# Substitutions in a minibinder against an HTH gntR-type domain-containing protein

The target is an HTH gntR-type domain-containing protein from Micrococcales.

Target sequence: MAGIDVVRERRTRSDDVYRRLRDAIVDGELRPGERLRDAELAESLGASATPVRHALARLAEQGLVEMHRNSATRVAPLDLDHIRDAIALFGDSWIGSVRHAMPHVQEDDVAYLVELTDDMSAAGRARDVLAYGVALRTIAIGFARLEGNALRESVIELLGPQIRRFTQRSAGSFDWAANERSTREIREAIVRRDAVQTRAALVILFDDVLPGVVDRTAARAR

Starting binder: MRRRYRGRLPDFLFDDYEALGRRYGVPEEEIDDMEEAFENRDDETSDALFDWILSIVRKYLRRR

This is the structural model for those sequences.
Amino acid sequence: MAGIDVVRERRTRSDDVYRRLRDAIVDGELRPGERLRDAELAESLGASATPVRHALARLAEQGLVEMHRNSATRVAPLDLDHIRDAIALFGDSWIGSVRHAMPHVQEDDVAYLVELTDDMSAAGRARDVLAYGVALRTIAIGFARLEGNALRESVIELLGPQIRRFTQRSAGSFDWAANERSTREIREAIVRRDAVQTRAALVILFDDVLPGVVDRTAARAR
Amino acid sequence: MRRRYRGRLPDFLFDDYEALGRRYGVPEEEIDDMEEAFENRDDETSDALFDWILSIVRKYLRRR
């Protein structure tokens, strides 16, 4: 077990074990495929085994840990085919929400969502993958809440950490010009409250622009 | 009044904005304030809480 020194954080939440393991996985200190043992993690973190097992179960629900009965628990592999599937599912869920959400969009919602697309544009100019992804997920949550469908939020919660782990390791694979065009198309569609135009812009983003990041990452790894 | 963030602010969304805030140099005092407010969140204040968190992070994000 790599030496994890996450026990020292005094200002963190009551879920300190979970957060420390999550961050170690996302940052790569706990490597994809690495075996995780409750007792060893507990000793390393200065905690008992029970909160460690609870944290691992929570991470497994988020797809960051693989837990199987009669098998070793381990950090989920960073599988590009799986990431491609996650991007597709995320996009399909959001695209499906648009026609249900759009009738509930009012002037203050337009202003709110448009400002988030401006955050995406600022992130693009800074080539900041984290800022881009945070703004994008925030917009997706906005649509889920306008629709009133909490299951959309569950999809984002399930897939978001996995996609974030991938994108933080693949920042050099982004086509920022394509991302900027996509962001502008989404912005225009929201301004018009046009469900058809919004779905079309999201299809381009999730079928072409974001899968392109996966493709370029795969090519660079050769 | 509205459906926008009337539910509780999700943990992962707060985690996203906390990470982003740290990346852009939001002072730890403000991060601590965000964390305390998040721990005490309820449905009645969820929109106000998120708007406040967003305003803090945007101040530093847009310095770039």
């Amino acid at each position: 077990m790599a030496g994890i020194d996450v026990v020292r954080e005094r200002r963190t939440r009551s879920d300190d074990v979970y957060r420390r393991l999550r961050d170690a996985i996302v940052d790569g200190e706990l490597r994809p495929g690495e075996r995780l043992r409750d007792a060893e993690l507990a000793e390393s973190l200065g905690a008992s085994a029970t909160p460690v097992r609870h944290a691992l179960a929570r991470l497994a629900e988020q797809g960051l840990v693989e837990m199987h009965r009669n098998s070793a628990t381990r950090v989920a592999p960073l599988d590009l085919d799986h990431i491609r599937d996650a991007i597709a599912l995320f996009g399909d869920s959001w695209i499906g929400s648009v026609r249900h959400a759009m009738p509930h969009v009012q002037e203050d919602d337009v202003a709110y969502l448009v400002e988030l697309t401006d955050d995406m544009s600022a992130a693009g100019r800074a080539r900041d993958v984290l800022a881009y992804g945070v703004a994008l997920r925030t917009i997706a949550i906005g649509f889920a809440r306008l629709e009133g469908n909490a299951l959309r939020e569950s999809v984002i919660e399930l897939l978001g950490p996995q996609i974030r782990r991938f994108t933080q390791r693949s920042a050099g694979s982004f086509d920022w010009a394509a991302n900027e065009r996509s962001t502008r198309e989404i912005r225009e569609a929201i301004v018009r409250r046009d469900a058809v135009q919004t779905r079309a812009a999201l299809v381009i983003l999730f079928d072409d622009v974001l899968p392109g990041v996966v493709d370029r990452t795969a090519a660079r790894a050769r | 009044m509205r459906r926008r963030y009337r539910g509780r602010l999700p943990d992962f969304l707060f985690d996203d904005y906390e990470a982003l805030g740290r990346r852009y140099g939001v002072p730890e005092e403000e991060i601590d304030d965000m964390e305390e407010a998040f721990e005490n969140r309820d449905d009645e204040t969820s929109d106000a809480l998120f708007d406040w968190i967003l305003s803090i992070v945007r101040k530093y994000l847009r310095r770039r």

All structures and binding outcomes here are computed predictions, not experimental measurements.

## Helix 1 and the flanking helices

The first variant combines L20F and R62N. Binder L20, in helix 1, sits against target L130, A131 and V134, while R62, in helix 3, forms salt bridges with target E115 and D119. Predicted binding is much weaker, and the starting design remains the template. The binder cannot be placed reliably, and the effects of added bulk and lost charge cannot be separated.

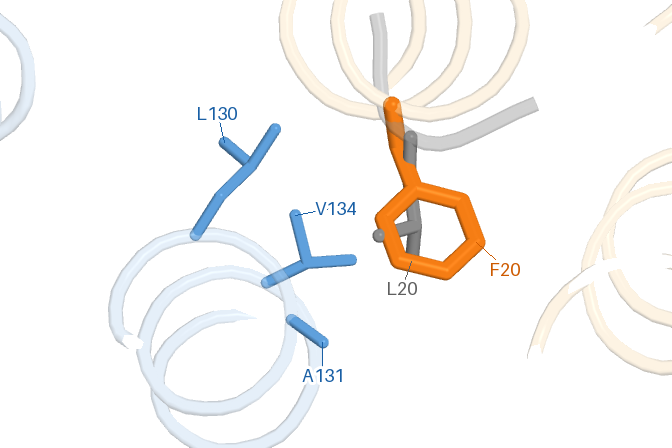
L20F beside target L130, A131 and V134, with the old side chain gray, the new one orange and target residues blue. Dashes in these pictures mark polar contacts in a single prediction; some don't hold up in repeat predictions, and the text doesn't count them.

L20Y changes only the leucine facing that hydrophobic patch. It too is predicted to weaken binding greatly, leaving no dependable model of the complex. The patch probably suits a compact aliphatic side chain better than a large ring.

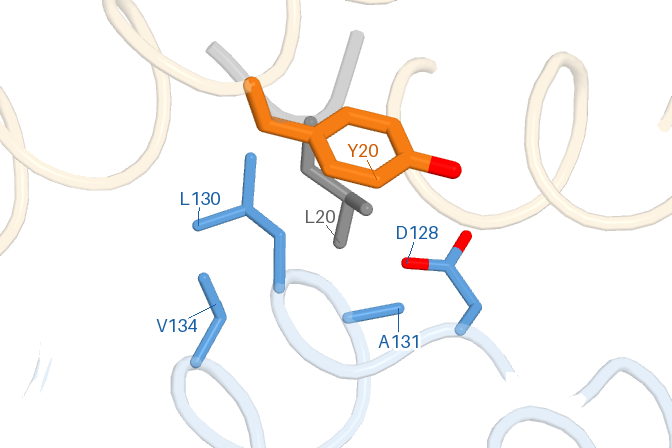
L20Y with target D128, L130, A131 and V134.

In helix 2, E36P replaces a glutamate with no consistent target contact. The substitution is computed to be unfavorable. The binder's placement becomes uncertain, perhaps because proline, lacking a backbone amide hydrogen, disturbs the helix.

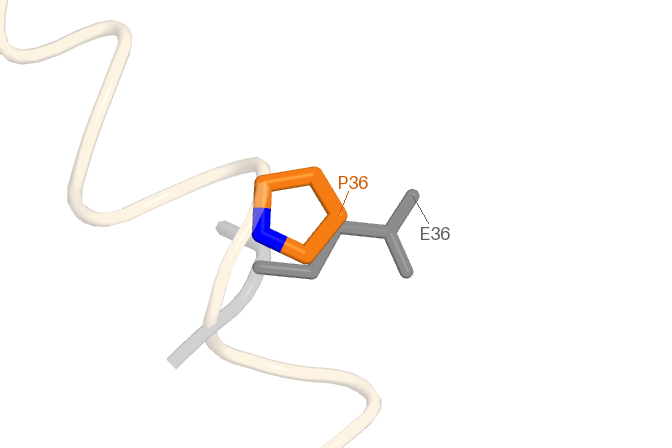
E36P overlaid on the template's pose, with no target residue near enough to draw.

E35D shortens the neighboring glutamate, which pairs with target R13. Predicted binding is essentially unchanged, so the template keeps E35. The aspartate rests against target T12 and R13 and forms a salt bridge with target R19, while binder D15 takes over the pairing with R13. This arginine-rich surface seems to offer interchangeable partners.

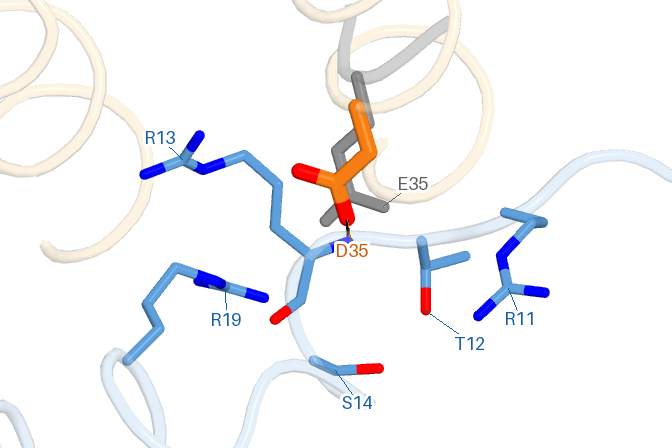
E35D among target R11, T12, R13, S14 and R19.

In helix 3, R58F replaces an arginine that lies against target E115 and D119 and pairs with both. Predicted binding is far weaker, and no reliable pose emerges. A phenyl ring cannot complement two carboxylates, which likely accounts for the loss.

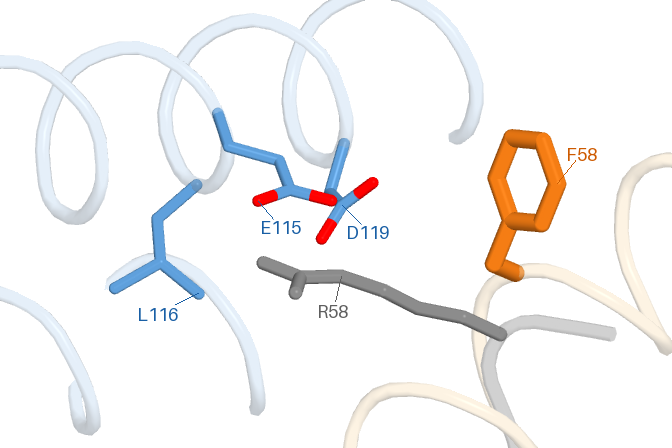
R58F with target E115, L116 and D119.

Back in helix 1, L13E alters a leucine resting on target T138. This is predicted to weaken binding. The new contacts are uncertain, but partly burying a carboxylate would be expected to carry a desolvation cost.

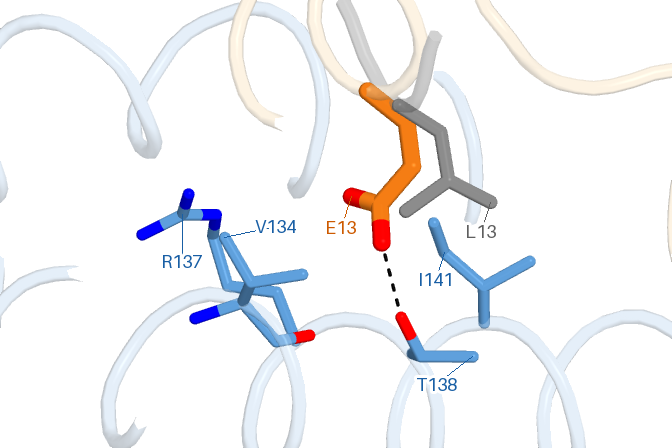
L13E near target V134, R137, T138 and I141.

## The N-terminal loop and the interface rim

G7Y adds a ring at a binder loop position with no persistent target contact. The computed effect is about neutral, and G7 stays. The tyrosine hydrogen-bonds to target D109 and leans on target Y112, while the binder shifts and its E35 meets target R11. Extra contacts evidently need not add up to a predicted gain.

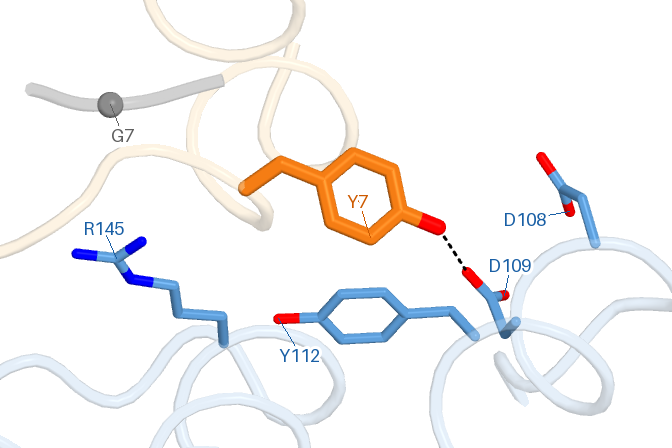
G7Y with target D108, D109, Y112 and R145, the old binder overlaid on the new pose.

R23H replaces a helix 1 arginine that touches target L130 and forms a salt bridge with target D128. Predicted binding is stronger, and this variant becomes the template. Histidine keeps both neighbors, now hydrogen-bonding to D128. Its shorter side chain may lose less conformational freedom on binding.

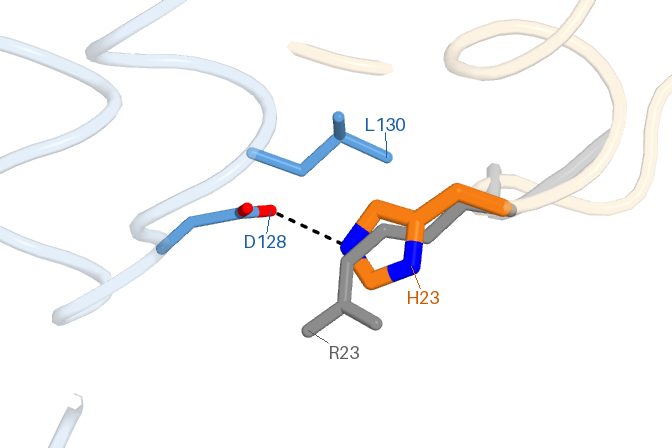
R23H beside target D128 and L130.

Y5F and A19I come together. In this template, binder Y5 hydrogen-bonds to target Y112 and lies against I141 and R145, while binder A19 only grazes target L130 and R164. The pair is computed to be favorable and is carried forward.

I19 reaches target R22, L130 and R164, whereas F5 merely brushes target R145. Binder D15 gains a hydrogen bond to target Y18 and binder E18 a salt bridge to target R22, though binder H23 loses its hydrogen bond. Better filling at position 19 is a plausible explanation, but neither substitution is tested alone.

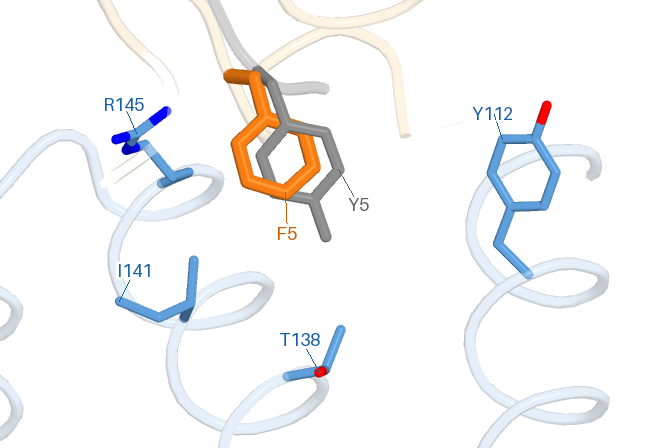
Y5F with target Y112, T138, I141 and R145.

R62Y changes the helix 3 arginine that by now makes only glancing contact with target E115. It is predicted to strengthen binding and joins the template. The tyrosine lies on target D119 and A122, hydrogen-bonding to D119 and to the backbone of D118 and D119. Binder L61 also reaches A122. The ring probably seats this helix end more snugly than the loosely engaged arginine.

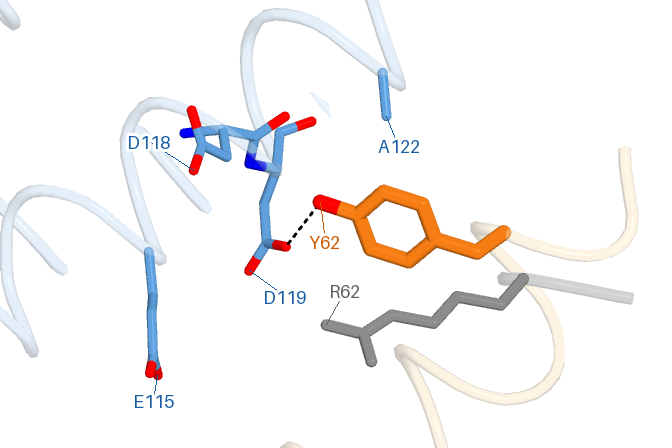
R62Y with target E115, D118, D119 and A122.

## The face of helix 1 and the edge of helix 2

The next variant pairs L13E with L20P, replacing the leucines on target T138 and on the target's L130, A131 and V134 patch. Predicted binding is much weaker, with no trustworthy pose. L13E alone is less damaging in the starting design, which suggests that the proline adds harm, though the templates differ.

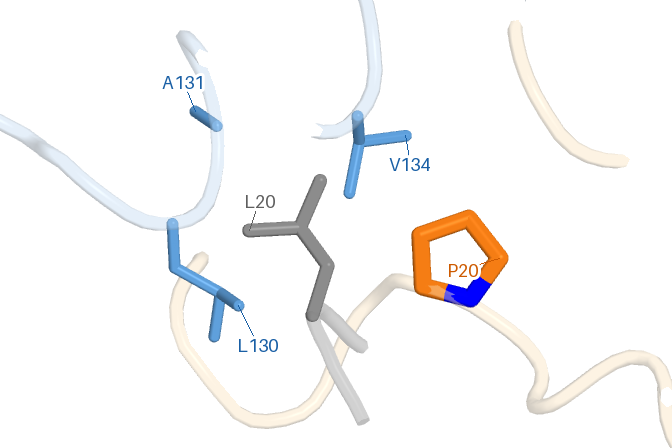
L20P overlaid on the template's pose, with target L130, A131 and V134.

L20R alone exchanges the leucine on that same patch for arginine. It is computed to be strongly unfavorable, and the binder again has no settled position. A long, charged side chain probably fits this small nonpolar site as poorly as the rings do.

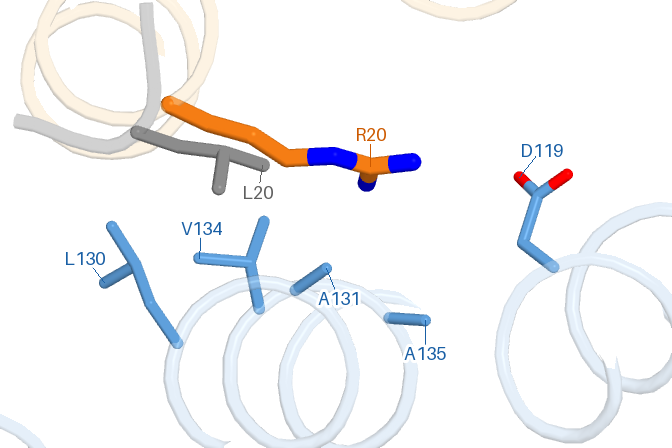
L20R near target D119, L130, A131, V134 and A135.

D15P replaces a binder aspartate that hydrogen-bonds to target Y18 and pairs with target R22. Predicted binding weakens sharply, so D15 stays. Proline still touches R22 but makes neither polar interaction. Nearby contacts rearrange, with binder L13 moving from target T138 to I141 and binder I19 leaving target R164. Lost polar bonds and a strained helix may both contribute.

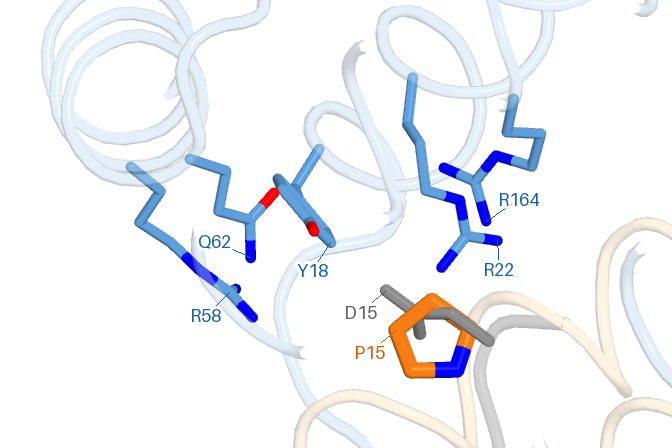
D15P with target Y18, R22, R58, Q62 and R164.

In helix 2, D32W and D33E arrive together. Binder D32 forms a salt bridge with target R11, while binder D33 has no regular partner. Predicted binding is stronger, and both enter the template. W32 lies against target R8, E33 remains unengaged, and binder R3 gains a hydrogen bond to the backbone of target L146. Tryptophan often packs well against arginine, but its share of the gain is not isolated.

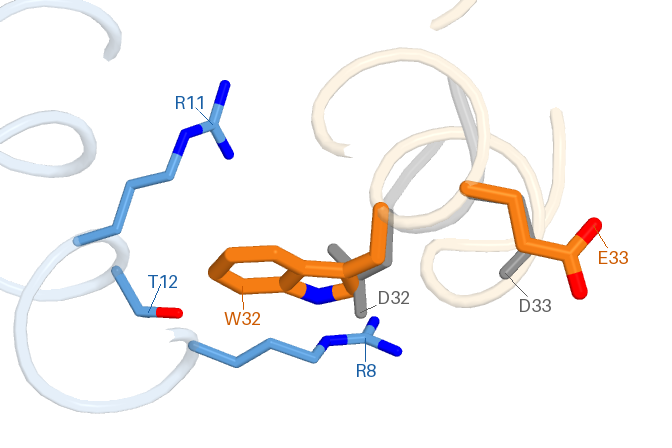
D32W and D33E with target R8, R11 and T12.

F12Y and L13D alter adjacent helix 1 residues. Binder F12 nestles against target I141, I156 and E157, and binder L13 against target R137 and T138. The pair is predicted to weaken binding greatly and is not kept. Y12 only skims R137, and D13 has no stable contact. The binder shifts, its D16 and Y17 leave target V134, and Y17 loses its hydrogen bond to T138. Added polarity on this hydrophobic face is the likely cause, through either substitution or both.

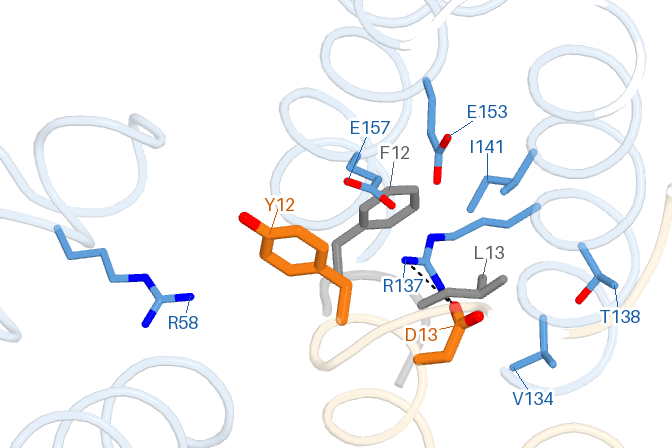
F12Y and L13D with target V134, R137, T138, I141, E153 and E157.

## The whole interface

The best design carries Y5F, A19I, R23H, D32W, D33E and R62Y, and its predicted binding is much stronger than the starting binder's. Its interface is modelled with confidence, and binder F5 now sits among target Y112, L113, L116, G142 and L146.

Final binder: MRRRFRGRLPDFLFDDYEILGRHYGVPEEEIWEMEEAFENRDDETSDALFDWILSIVRKYLYRR

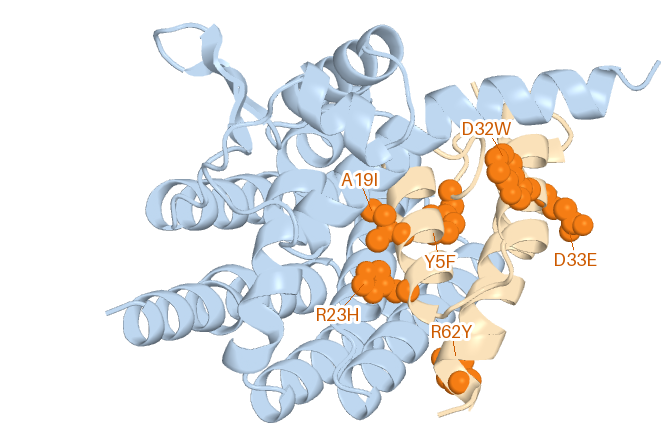
The final complex, with the target pale blue, the binder pale orange and side chains that differ from the start as orange spheres.

The predictions favor a hydrophobic face on binder helix 1, with F12 against target I141 and I156, L13 on target T138, and L20 on target L130, A131 and V134. Around it they favor complementary charges, with binder D15 facing target R22 and binder R58 facing target E115 and D119. Binder D16 also pairs with target R137 and R164, though it is never varied.

At the binder's rim, they favor histidine at 23 and tyrosine at 62, and accept either acidic residue at 35. F5 with I19, and W32 with E33, are supported only as pairs. They disfavor rings or arginine at 20, acids at 13, phenylalanine at 58 and proline within helices 1 and 2.